# Substitutions in an antibody Fv directed at a YbgC/FadM thioesterase

A glutamate was the most distinctive residue of the site, a negative charge on a stretch of β-strands otherwise rich in alanine, valine and threonine. The site also took in neighboring loops of the target, a YbgC/FadM family acyl-CoA thioesterase from the Terrabacteria group, whose sequence here may represent a single domain. No binding was measured, and every structure and outcome below is a prediction.

Target sequence: MYTYTHHRKVAYHETDKMGITHHANYVKFLEEARVGYLESIGLPFQLFESRGVTSPVVGIQIEYHHPSTFGDELLIAVVVTKYTGVRYEVAYEITQASDGAQVAVASSKHCFLAESKVVSLKKACPDLHETFSRRIAEA

Starting Fv: VH: QVQLVESGGGVVQPGRSLRLSCAASGFTFSLHKMHWIRQSPGKGLEWVAIIYWVPDIKYYADSVKGRFTISRDNSKNTLYLQMNSLRAEDTAVYYCAKSFWNDFISSSFMDVWGQGTTVTVSS VL: DIQMTQSPSTLSTSVGDRVTITCRASQSVYDDLAWYQQKPGKAPKLLIYKAKNLESGVPSRFSGSGSGTEFTLTISSLQPDDFATYYCQQDYKRPTFGQGTKLEIK

Folding the sequences together gives this model.
């Protein structure tokens, strides 16, 4: 399966009063990583939007294992674990670049919308469906 | 049935190279972190290297860093260890191992090990 | 690297005894600790992960406890099949193993 690694440093404003990354900011990090994943397979979000298609988040699950703080470089590993053409699911692992310490693991679920209705990407945008299906299966 | 089978061990002179392989079956190889661990009579178990399910994330023990390279070919379900500039202290049984994967637990605990392949470095 | 120190190095015991093996980390590893059993000529076998969780198929006489820097493997009533070498391993950062504890028949 095709995999993608997103790199980012924790910003000062992303930390809480205790000096550690606020748990809510990890959701934003997942979005950054997912956007990067889609760009890396030739399906930037702008391309979907140009076809009148959006892909909202239906659900997110995160388990926090170890903290991060200002200046830490995080690696966010991304893979699409399921794709039906109507929905897809993404898995994530967040680790410290310096030593591999696990920060968090997560998953997210997504659908495709056109004109505020759930659509099949296969029917709505067959070329994007073909690209999505082919690229996520690459080794 | 999860199975890991190491190969490529042998007797070599110091300064030479070997490439170890680990053939994996019975699980989704591409989603698991993979390890090499070695064991010698004088040192017990020593972790050697890890490669993540994203293959560009790799870590090495200090004793092998710069000499050994871990890699994987997910299309062949195969893990590799390229061992260069071998030394007498690299003599050991080399095991491959897979880590856990389940919902919300992705760890480096080594739940399945291969049977090992022996590397002997002597002049 | 995080150093893992086991004690004792060797333990002579009898069938039916309660056995305690300890593992100490040079810094906190939280609950990211595993225990392995190894018999001569065989690969290690995972017994316990996340300090206290038994791996599938492991007898209930095995238990793990501890967190932070101090961890214990306990065998409540030793059986003949339990004579082996036991290793702890931390998974918080790059994996490191303890030096092993050999459990011998008295």
């Amino acid at each position: 399966m095709y995999t993608y690694t997103h790199h980012r440093k924790v910003a000062y404003h992303e930390t809480d009063k205790m000096g550690i990354t606020h748990h809510a900011n990890y959701v934003k990090f997942l979005e950054e990583a997912r956007v990067g994943y889609l760009e890396s397979i030739g399906l930037p979000f702008q391309l979907f939007e140009s076809r009148g298609v959006t892909s909202p988040v239906v659900g997110i699950q995160i388990e926090y294992h170890h903290p991060s703080t200002f200046g830490d470089e995080l690696l966010i590993a991304v893979v699409v674990t399921k794709y039906t053409g109507v929905r897809y699911e993404v898995a994530y692992e967040i680790t410290q670049a310096s030593d591999g310490a696990q920060v968090a693991v997560a998953s997210s679920k997504h659908c495709f919308l056109a004109e505020s209705k759930v659509v099949s990407l296969k029917k709505a945008c067959p070329d994007l469906h073909e690209t999505f299906s082919r690229r996520i299966a690459e080794a | 049935q999860v199975q890991l089978v190491e190969s490529g061990g042998g007797v070599v002179q110091p300064g030479r190279s070997l490439r170890l392989s680990c053939a994996a079956s019975g699980f989704t190889f591409s989603l698991h972190k993979m390890h090499w661990i070695r064991q010698s009579p004088g040192k017990g178990l020593e972790w050697v290297a890890i490669i993540y399910w994203v293959p560009d994330i790799k870590y090495y023990a200090d004793s092998v860093k710069g000499r050994f390279t871990i890699s994987r070919d997910n299309s062949k379900n195969t893990l590799y260890l390229q061992m260069n500039s071998l030394r007498a202290e690299d003599t050991a049984v080399y095991y491959c191992a897979k880590s856990f994967w389940n919902d919300f637990i992705s760890s480096s605990f080594m739940d399945v090990w291969g049977q090992g392949t022996t590397v002997t470095v002597s002049s | 690297d995080i150093q893992m120190t086991q004690s004792p190095s060797t333990l002579s015991t009898s069938v039916g005894d309660r056995v305690t093996i300890t593992c100490r980390a040079s810094q906190s590893v939280y609950d990211d600790l595993a225990w392995y059993q190894q018999k001569p000529g065989k690969a290690p076998k995972l017994l316990i992960y996340k300090a206290k969780n038994l791996e599938s198929g492991v007898p209930s006489r095995f238990s793990g406890s501890g967190s932070g820097t101090e961890f214990t493997l306990t065998i409540s009533s030793l059986q003949p099949d339990d004579f082996a070498t036991y290793y702890c391993q931390q998974d918080y950062k790059r994996p490191t193993f303890g030096q092993g504890t050999k459990l011998e028949i008295k």

HC and LC denote the binder's heavy and light chains, each numbered sequentially rather than by an antibody convention. Initially, the HC covered the strands around that glutamate, target E93, while the LC met the loops carrying target H66 and D99. Each variant was built on and compared with the working design, the best found up to that point.

## 1. HC S30N and LC Y30R, Y92F, K93R

The variant combining HC S30N with LC Y30R, Y92F and K93R ranked lower than the starting design. HC N30 gained a hydrogen bond to the backbone of target M1, and LC R93 preserved the salt bridge to target D99. However, LC R30 traded packing against target H66 for a bond to the H65 backbone, LC F92 retained H66 but lost target A101, and LC D32 lost its hydrogen bond to H66. A looser hold on that histidine may explain the result, although no substitution was isolated.

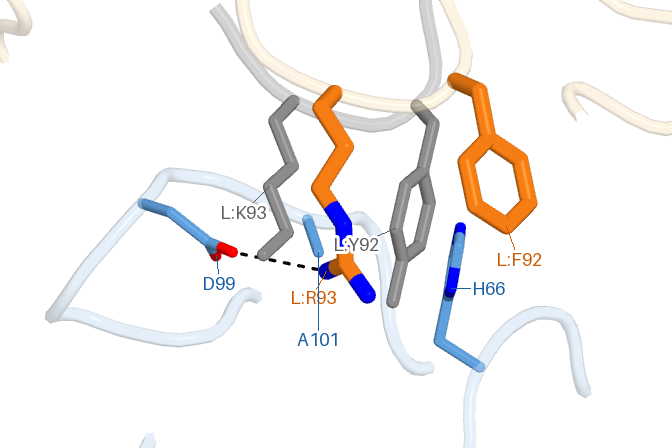
LC Y92F and K93R near target H66, D99 and A101, with old side chains in gray, new ones in orange and target residues in blue. Dashes in these pictures mark polar contacts in a single prediction; some don't hold up in repeat predictions, and the text doesn't count them.

## 2. HC F104G

HC F104G was predicted to be harmless, ranking about level with the working design, and was not adopted. This CDR-H3 phenylalanine had rested against target Q61, E63 and V105, whereas glycine only grazed the last two. The ring's packing apparently contributed little net benefit.

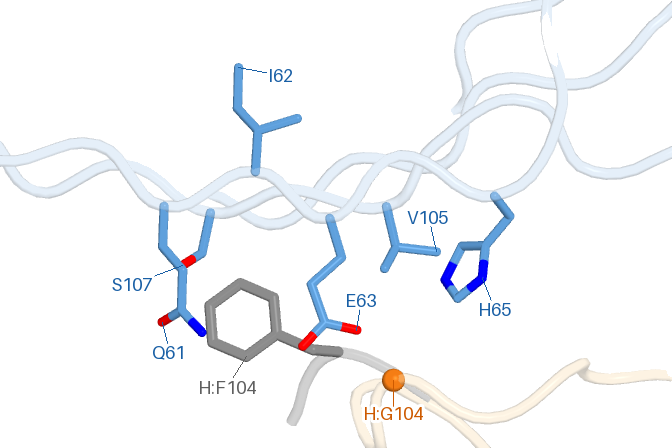
HC F104G beside target Q61, E63 and V105.

## 3. LC Y92K

With LC Y92K, predicted affinity decreased. The CDR-L3 tyrosine had lain against target H66 and A101, but lysine made only glancing contact with them and with target Q102. New packing between LC K93 and A101 did not compensate. A flexible, charged chain was probably a poor replacement for a flat ring beside the histidine.

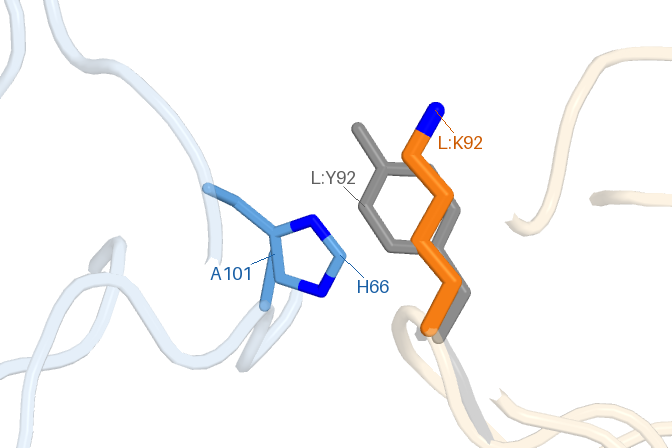
LC Y92K with target H66 and A101.

## 4. HC Y59N

HC Y59N was computed to be strongly unfavorable. In CDR-H2, the tyrosine had hydrogen-bonded to the backbone of target Q96 and A97 while lying against D99 and G100. The variant could not be placed reliably on the target, so its contacts were unknown. Asparagine can form hydrogen bonds, but presumably lacked the reach and surface to engage this loop.

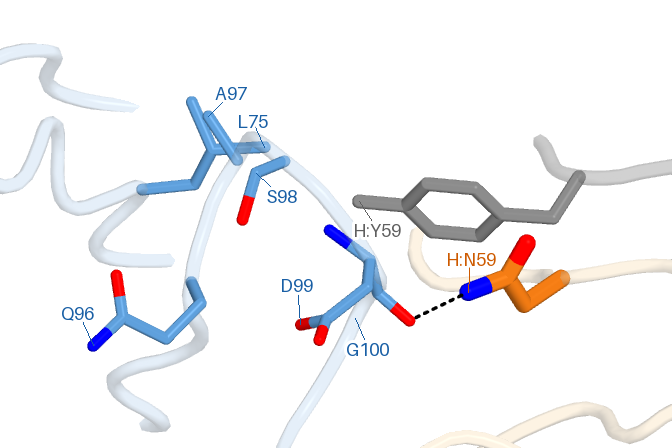
HC Y59N at the target loop spanning Q96 to G100.

## 5. HC K33N

The HC K33N variant was expected to be a much weaker binder. The CDR-H1 lysine had formed a salt bridge with target E93, and without it no dependable binding geometry emerged. A short, neutral amide cannot balance a carboxylate, and covering that charge without a partner was probably costly.

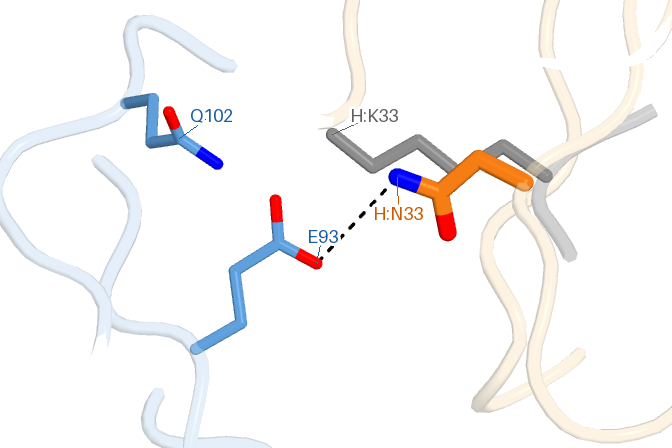
HC K33N opposite target E93 and Q102.

## 6. HC V54A

HC V54A ranked higher and entered the working design. The CDR-H2 valine had pressed against target T3 and A77, while alanine only brushed T3, T5 and A77. Nearby, HC Y52 gained packing against target E93. Removing the branched side chain may have let the loop settle more comfortably onto the strands, despite reducing direct contact at this position.

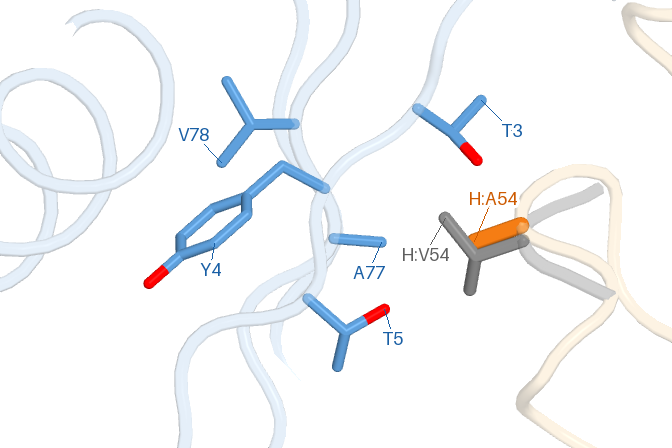
HC V54A facing target T3, T5 and A77.

## 7. HC Y52Q, Y59D, S106R and LC Y92R

Together, HC Y52Q, Y59D and S106R and LC Y92R ranked far lower. HC Q52 and D59 lost the tyrosines' packing and their hydrogen bonds to target backbone at Q96, A97 and G100, and HC R106 gave up a bond to target Q102. LC R92 stayed against target H66 and bonded to the H65 backbone, but LC Y30 and D32 released H66. A backbone hydrogen bond between LC R94 and target D99, by then present in the working design, also disappeared. The loss of HC Y59 was a likely contributor, given variant 4.

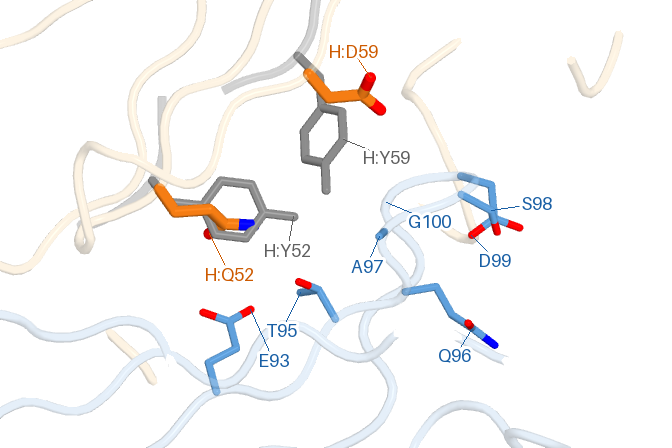
HC Y59D and Y52Q near target E93, T95 and the loop from Q96 to G100.

## 8. HC D56G

Predicted affinity fell sharply with HC D56G. The CDR-H2 aspartate had hydrogen-bonded to target T5, whereas glycine made no lasting contact, and the backbone bond from LC R94 to target D99 was lost too. A carboxylate is a good acceptor for a threonine hydroxyl. Glycine may also have loosened the loop, which could account for an effect reaching the other chain.

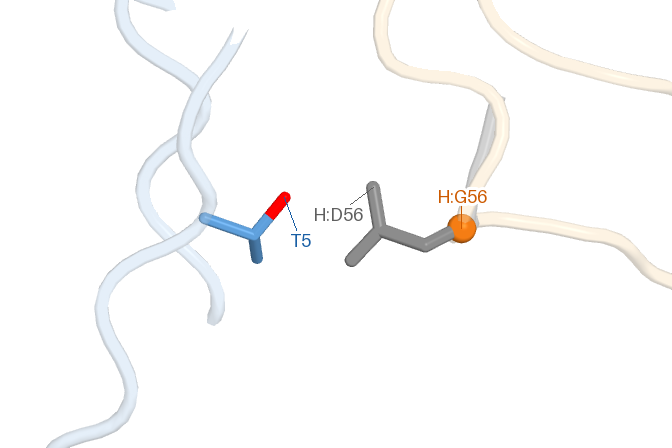
HC D56G next to target T5.

## 9. HC S108K

HC S108K was predicted to be helpful and was carried forward. The CDR-H3 serine had made no persistent contact with the target, but lysine hydrogen-bonded to the backbone of target G100. Its length probably brought an amino group within reach of a carbonyl that serine could not engage.

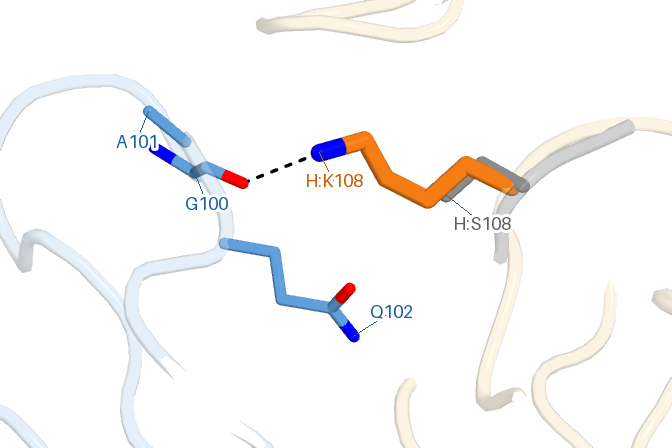
HC S108K beside target G100, A101 and Q102.

## 10. HC I105L

HC I105L left predicted affinity essentially unchanged and was not retained. Isoleucine had lacked a consistent target contact, and leucine only skimmed target H65, Q102 and V105. Although HC F104 gained a backbone hydrogen bond to H65, this part of CDR-H3 seemed indifferent to the choice between the isomers.

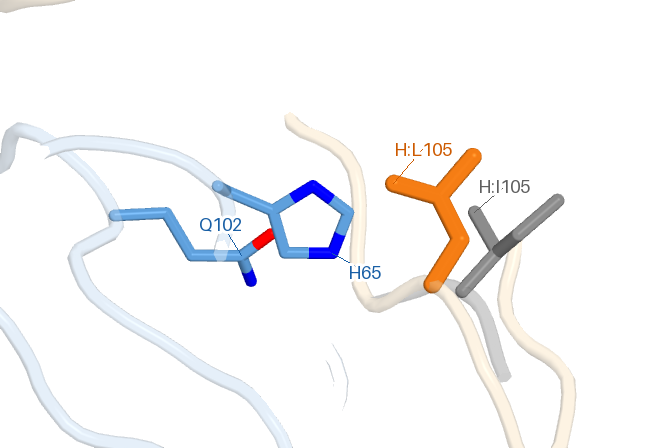
HC I105L near target H65 and Q102.

## 11. HC Y52L, S106G and LC K93F, R94Y

Combining HC Y52L and S106G with LC K93F and R94Y was computed to be highly unfavorable. HC L52 kept only marginal contact with target E93 and T95, and HC G106 lost the serine's hydrogen bonds, which by then involved target E93 as well as Q102. LC F93 and Y94 both lay against target D99, and Y94 bonded to its backbone, but the salt bridge was gone. HC Y59 and K108 also lost bonds to target A97 and G100, respectively. New packing elsewhere apparently could not replace these polar interactions.

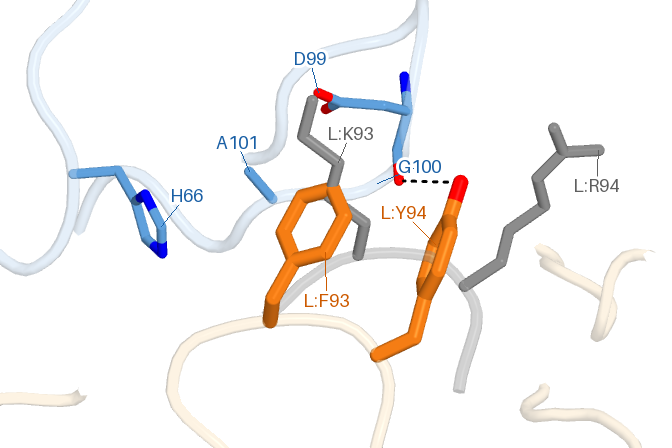
LC K93F and R94Y around target D99, G100 and A101.

## 12. HC S106E, K108R and LC D32K, Y92D

A weaker binder was expected from HC S106E and K108R with LC D32K and Y92D. HC R108 kept the bond to target G100 and added one to Q102, but HC E106 brought a negative charge close to target E93. LC K32 bonded to the target H65 backbone instead of H66, and LC D92 exchanged ring packing for a backbone bond with Q102. Charge repulsion and the loss of H66 contacts were both plausible causes.

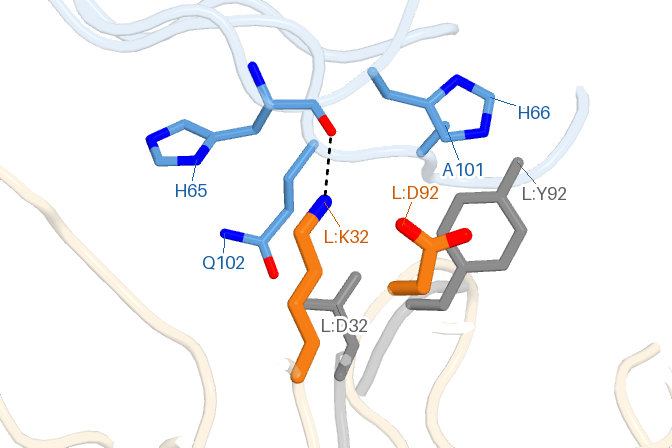
LC Y92D and D32K with target H65, H66, A101 and Q102.

## 13. HC H32I, S99A, K108N and LC R94K

The set of HC H32I, S99A and K108N and LC R94K was predicted to be harmful. HC positions 32 and 99 had no stable target contact before or after, so any effect there was not evident from the interface. The shorter HC N108 lost the hydrogen bond to target G100, and LC K94 only grazed target D99. Undoing the gain of variant 9 offered a reasonable, though unproven, explanation.

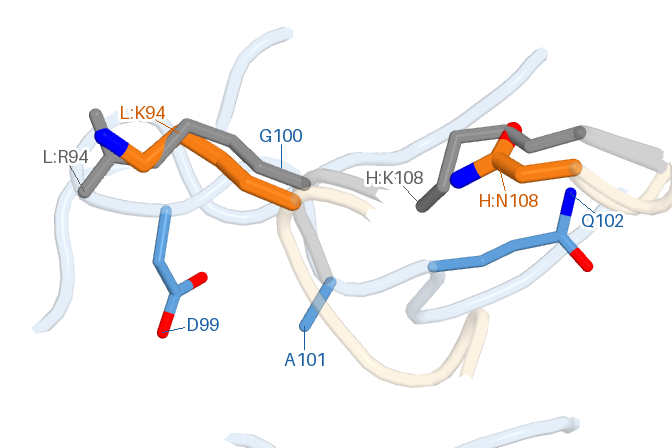
HC K108N and LC R94K along target D99 to Q102.

## 14. LC Y92W

LC Y92W ranked below the working design. Tryptophan covered target H65 and H66 but left A101, and LC Y30 lost its contact with H66. Further away, HC Y52 and Y59 lost bonds to target G100 and A97, although Y59 gained one to T95. The larger ring may have shifted the Fv, suggesting that shape mattered here as well as aromaticity.

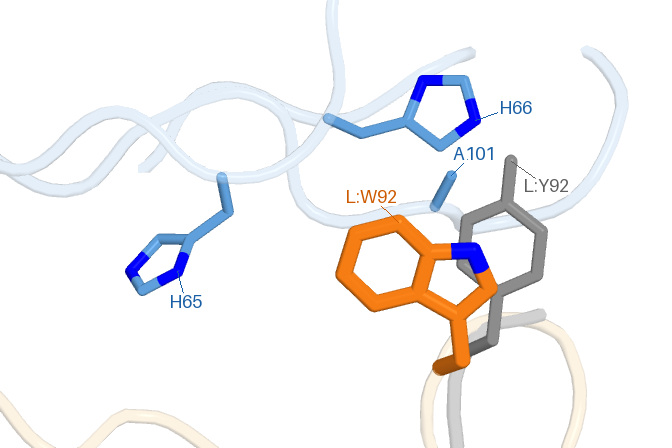
LC Y92W against target H65, H66 and A101.

## 15. HC S30T, Y52V, S106P and LC Y92S

Predicted affinity decreased greatly with HC S30T, Y52V and S106P and LC Y92S. The complex was too uncertain for new contacts to be assigned. The variant had removed rings facing target E93, T95 and H66, and proline at HC 106 had eliminated a hydroxyl and a backbone NH. Any of these changes might have contributed.

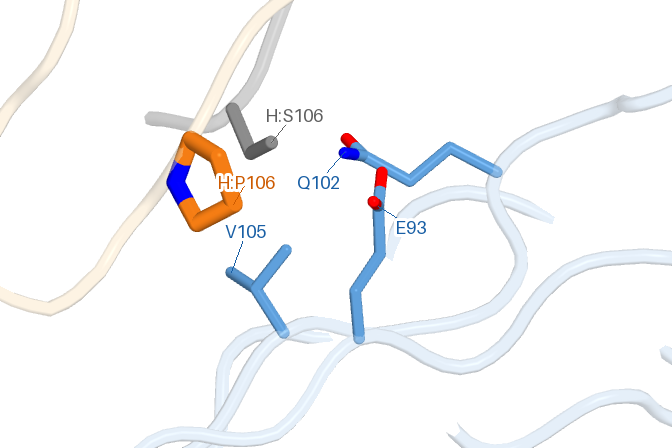
HC S106P near target E93, Q102 and V105.

## 16. HC Y52F, W53E, I57W, Y59G

HC Y52F, W53E, I57W and Y59G, all in CDR-H2, gave a variant expected to bind far more weakly. Again, no trustworthy arrangement was obtained. HC W53 had spanned target T3, A77, V78 and V79 and hydrogen-bonded to E93, so glutamate would put a like charge where a broad ring had been. HC I57 had rested on target T5 and L75. Losing HC Y59 might have sufficed by itself, leaving the other substitutions unresolved.

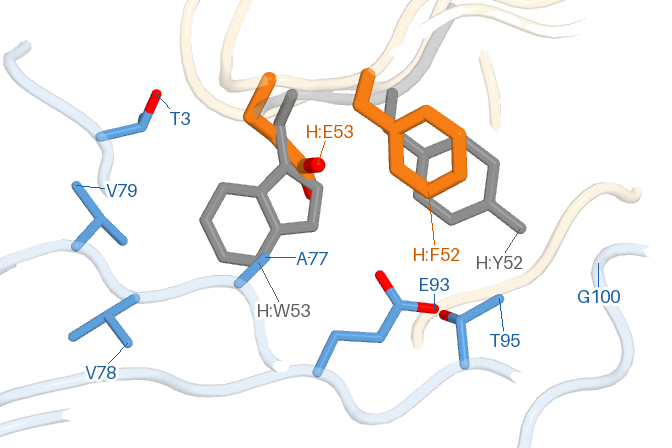
HC W53E and Y52F, laid onto the earlier design's pose, with target T3, A77, V79, E93 and T95.

## 17. HC S30E, Y52F, W101K and LC R94K

With HC S30E, Y52F and W101K and LC R94K, predicted affinity increased, and the variant became the working design. HC E30 lay against target M1 and hydrogen-bonded to its backbone, where serine had made only slight contact. HC F52 kept the packing against target E93 and T95 without the bond to G100, while LC K94 kept the backbone bond to target D99 and added packing. HC W101 had already lost its initial contact with target A91, and lysine made none. HC S106 lost its hydrogen bonds.

The gain could not be assigned to one substitution, particularly as Y52F, R94K and a bond to the M1 backbone had each appeared in lower-ranking variants.

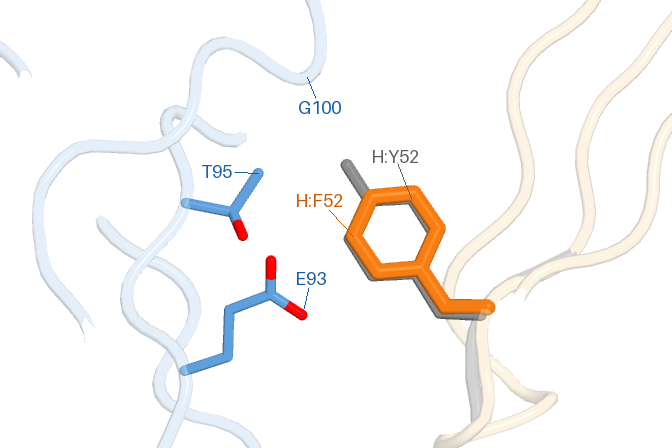
HC Y52F beside target E93, T95 and G100.

## The resulting design

Variant 17 was the best overall, ranking far higher than the start, with a confidently predicted interface. It carried HC S30E, Y52F, V54A, W101K and S108K and LC R94K.

Final Fv: VH: QVQLVESGGGVVQPGRSLRLSCAASGFTFELHKMHWIRQSPGKGLEWVAIIFWAPDIKYYADSVKGRFTISRDNSKNTLYLQMNSLRAEDTAVYYCAKSFKNDFISSKFMDVWGQGTTVTVSS VL: DIQMTQSPSTLSTSVGDRVTITCRASQSVYDDLAWYQQKPGKAPKLLIYKAKNLESGVPSRFSGSGSGTEFTLTISSLQPDDFATYYCQQDYKKPTFGQGTKLEIK

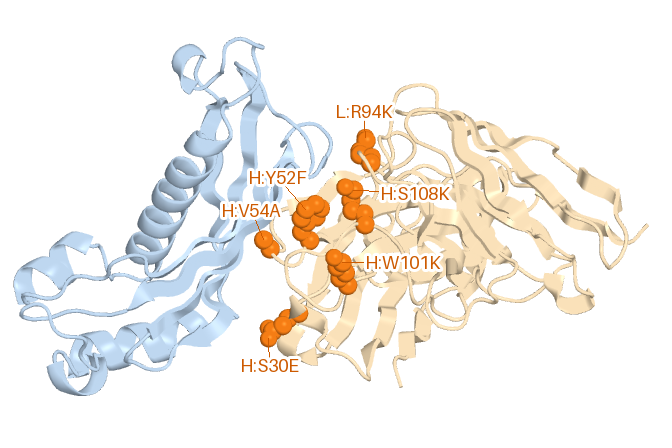
The whole final complex, with the target in pale blue, the binder in pale orange and side chains that differ from the start as orange spheres.

## What the predictions favored

The clearest requirements were lysine at HC 33 for target E93, aspartate at HC 56 for target T5, and tyrosine at HC 59 for the target loop from Q96 to G100. The predictions also favored a small side chain at HC 54, a long hydrogen-bond donor at HC 108 for the target G100 backbone, and tyrosine at LC 92 against target H66 and A101.

Support was less direct for aromatic rings at HC 52 and 53 over the strands, HC I57 against target L75, LC Y30 and D32 around target H66, and a positive charge at LC 93 beside target D99, since these changed only in combination. HC 104 and 105 tolerated the substitutions tried.

The changes to avoid were shortening HC 33, 56 or 59, replacing LC Y92 with a flexible or bulkier residue and, more tentatively, placing an acidic side chain near target E93.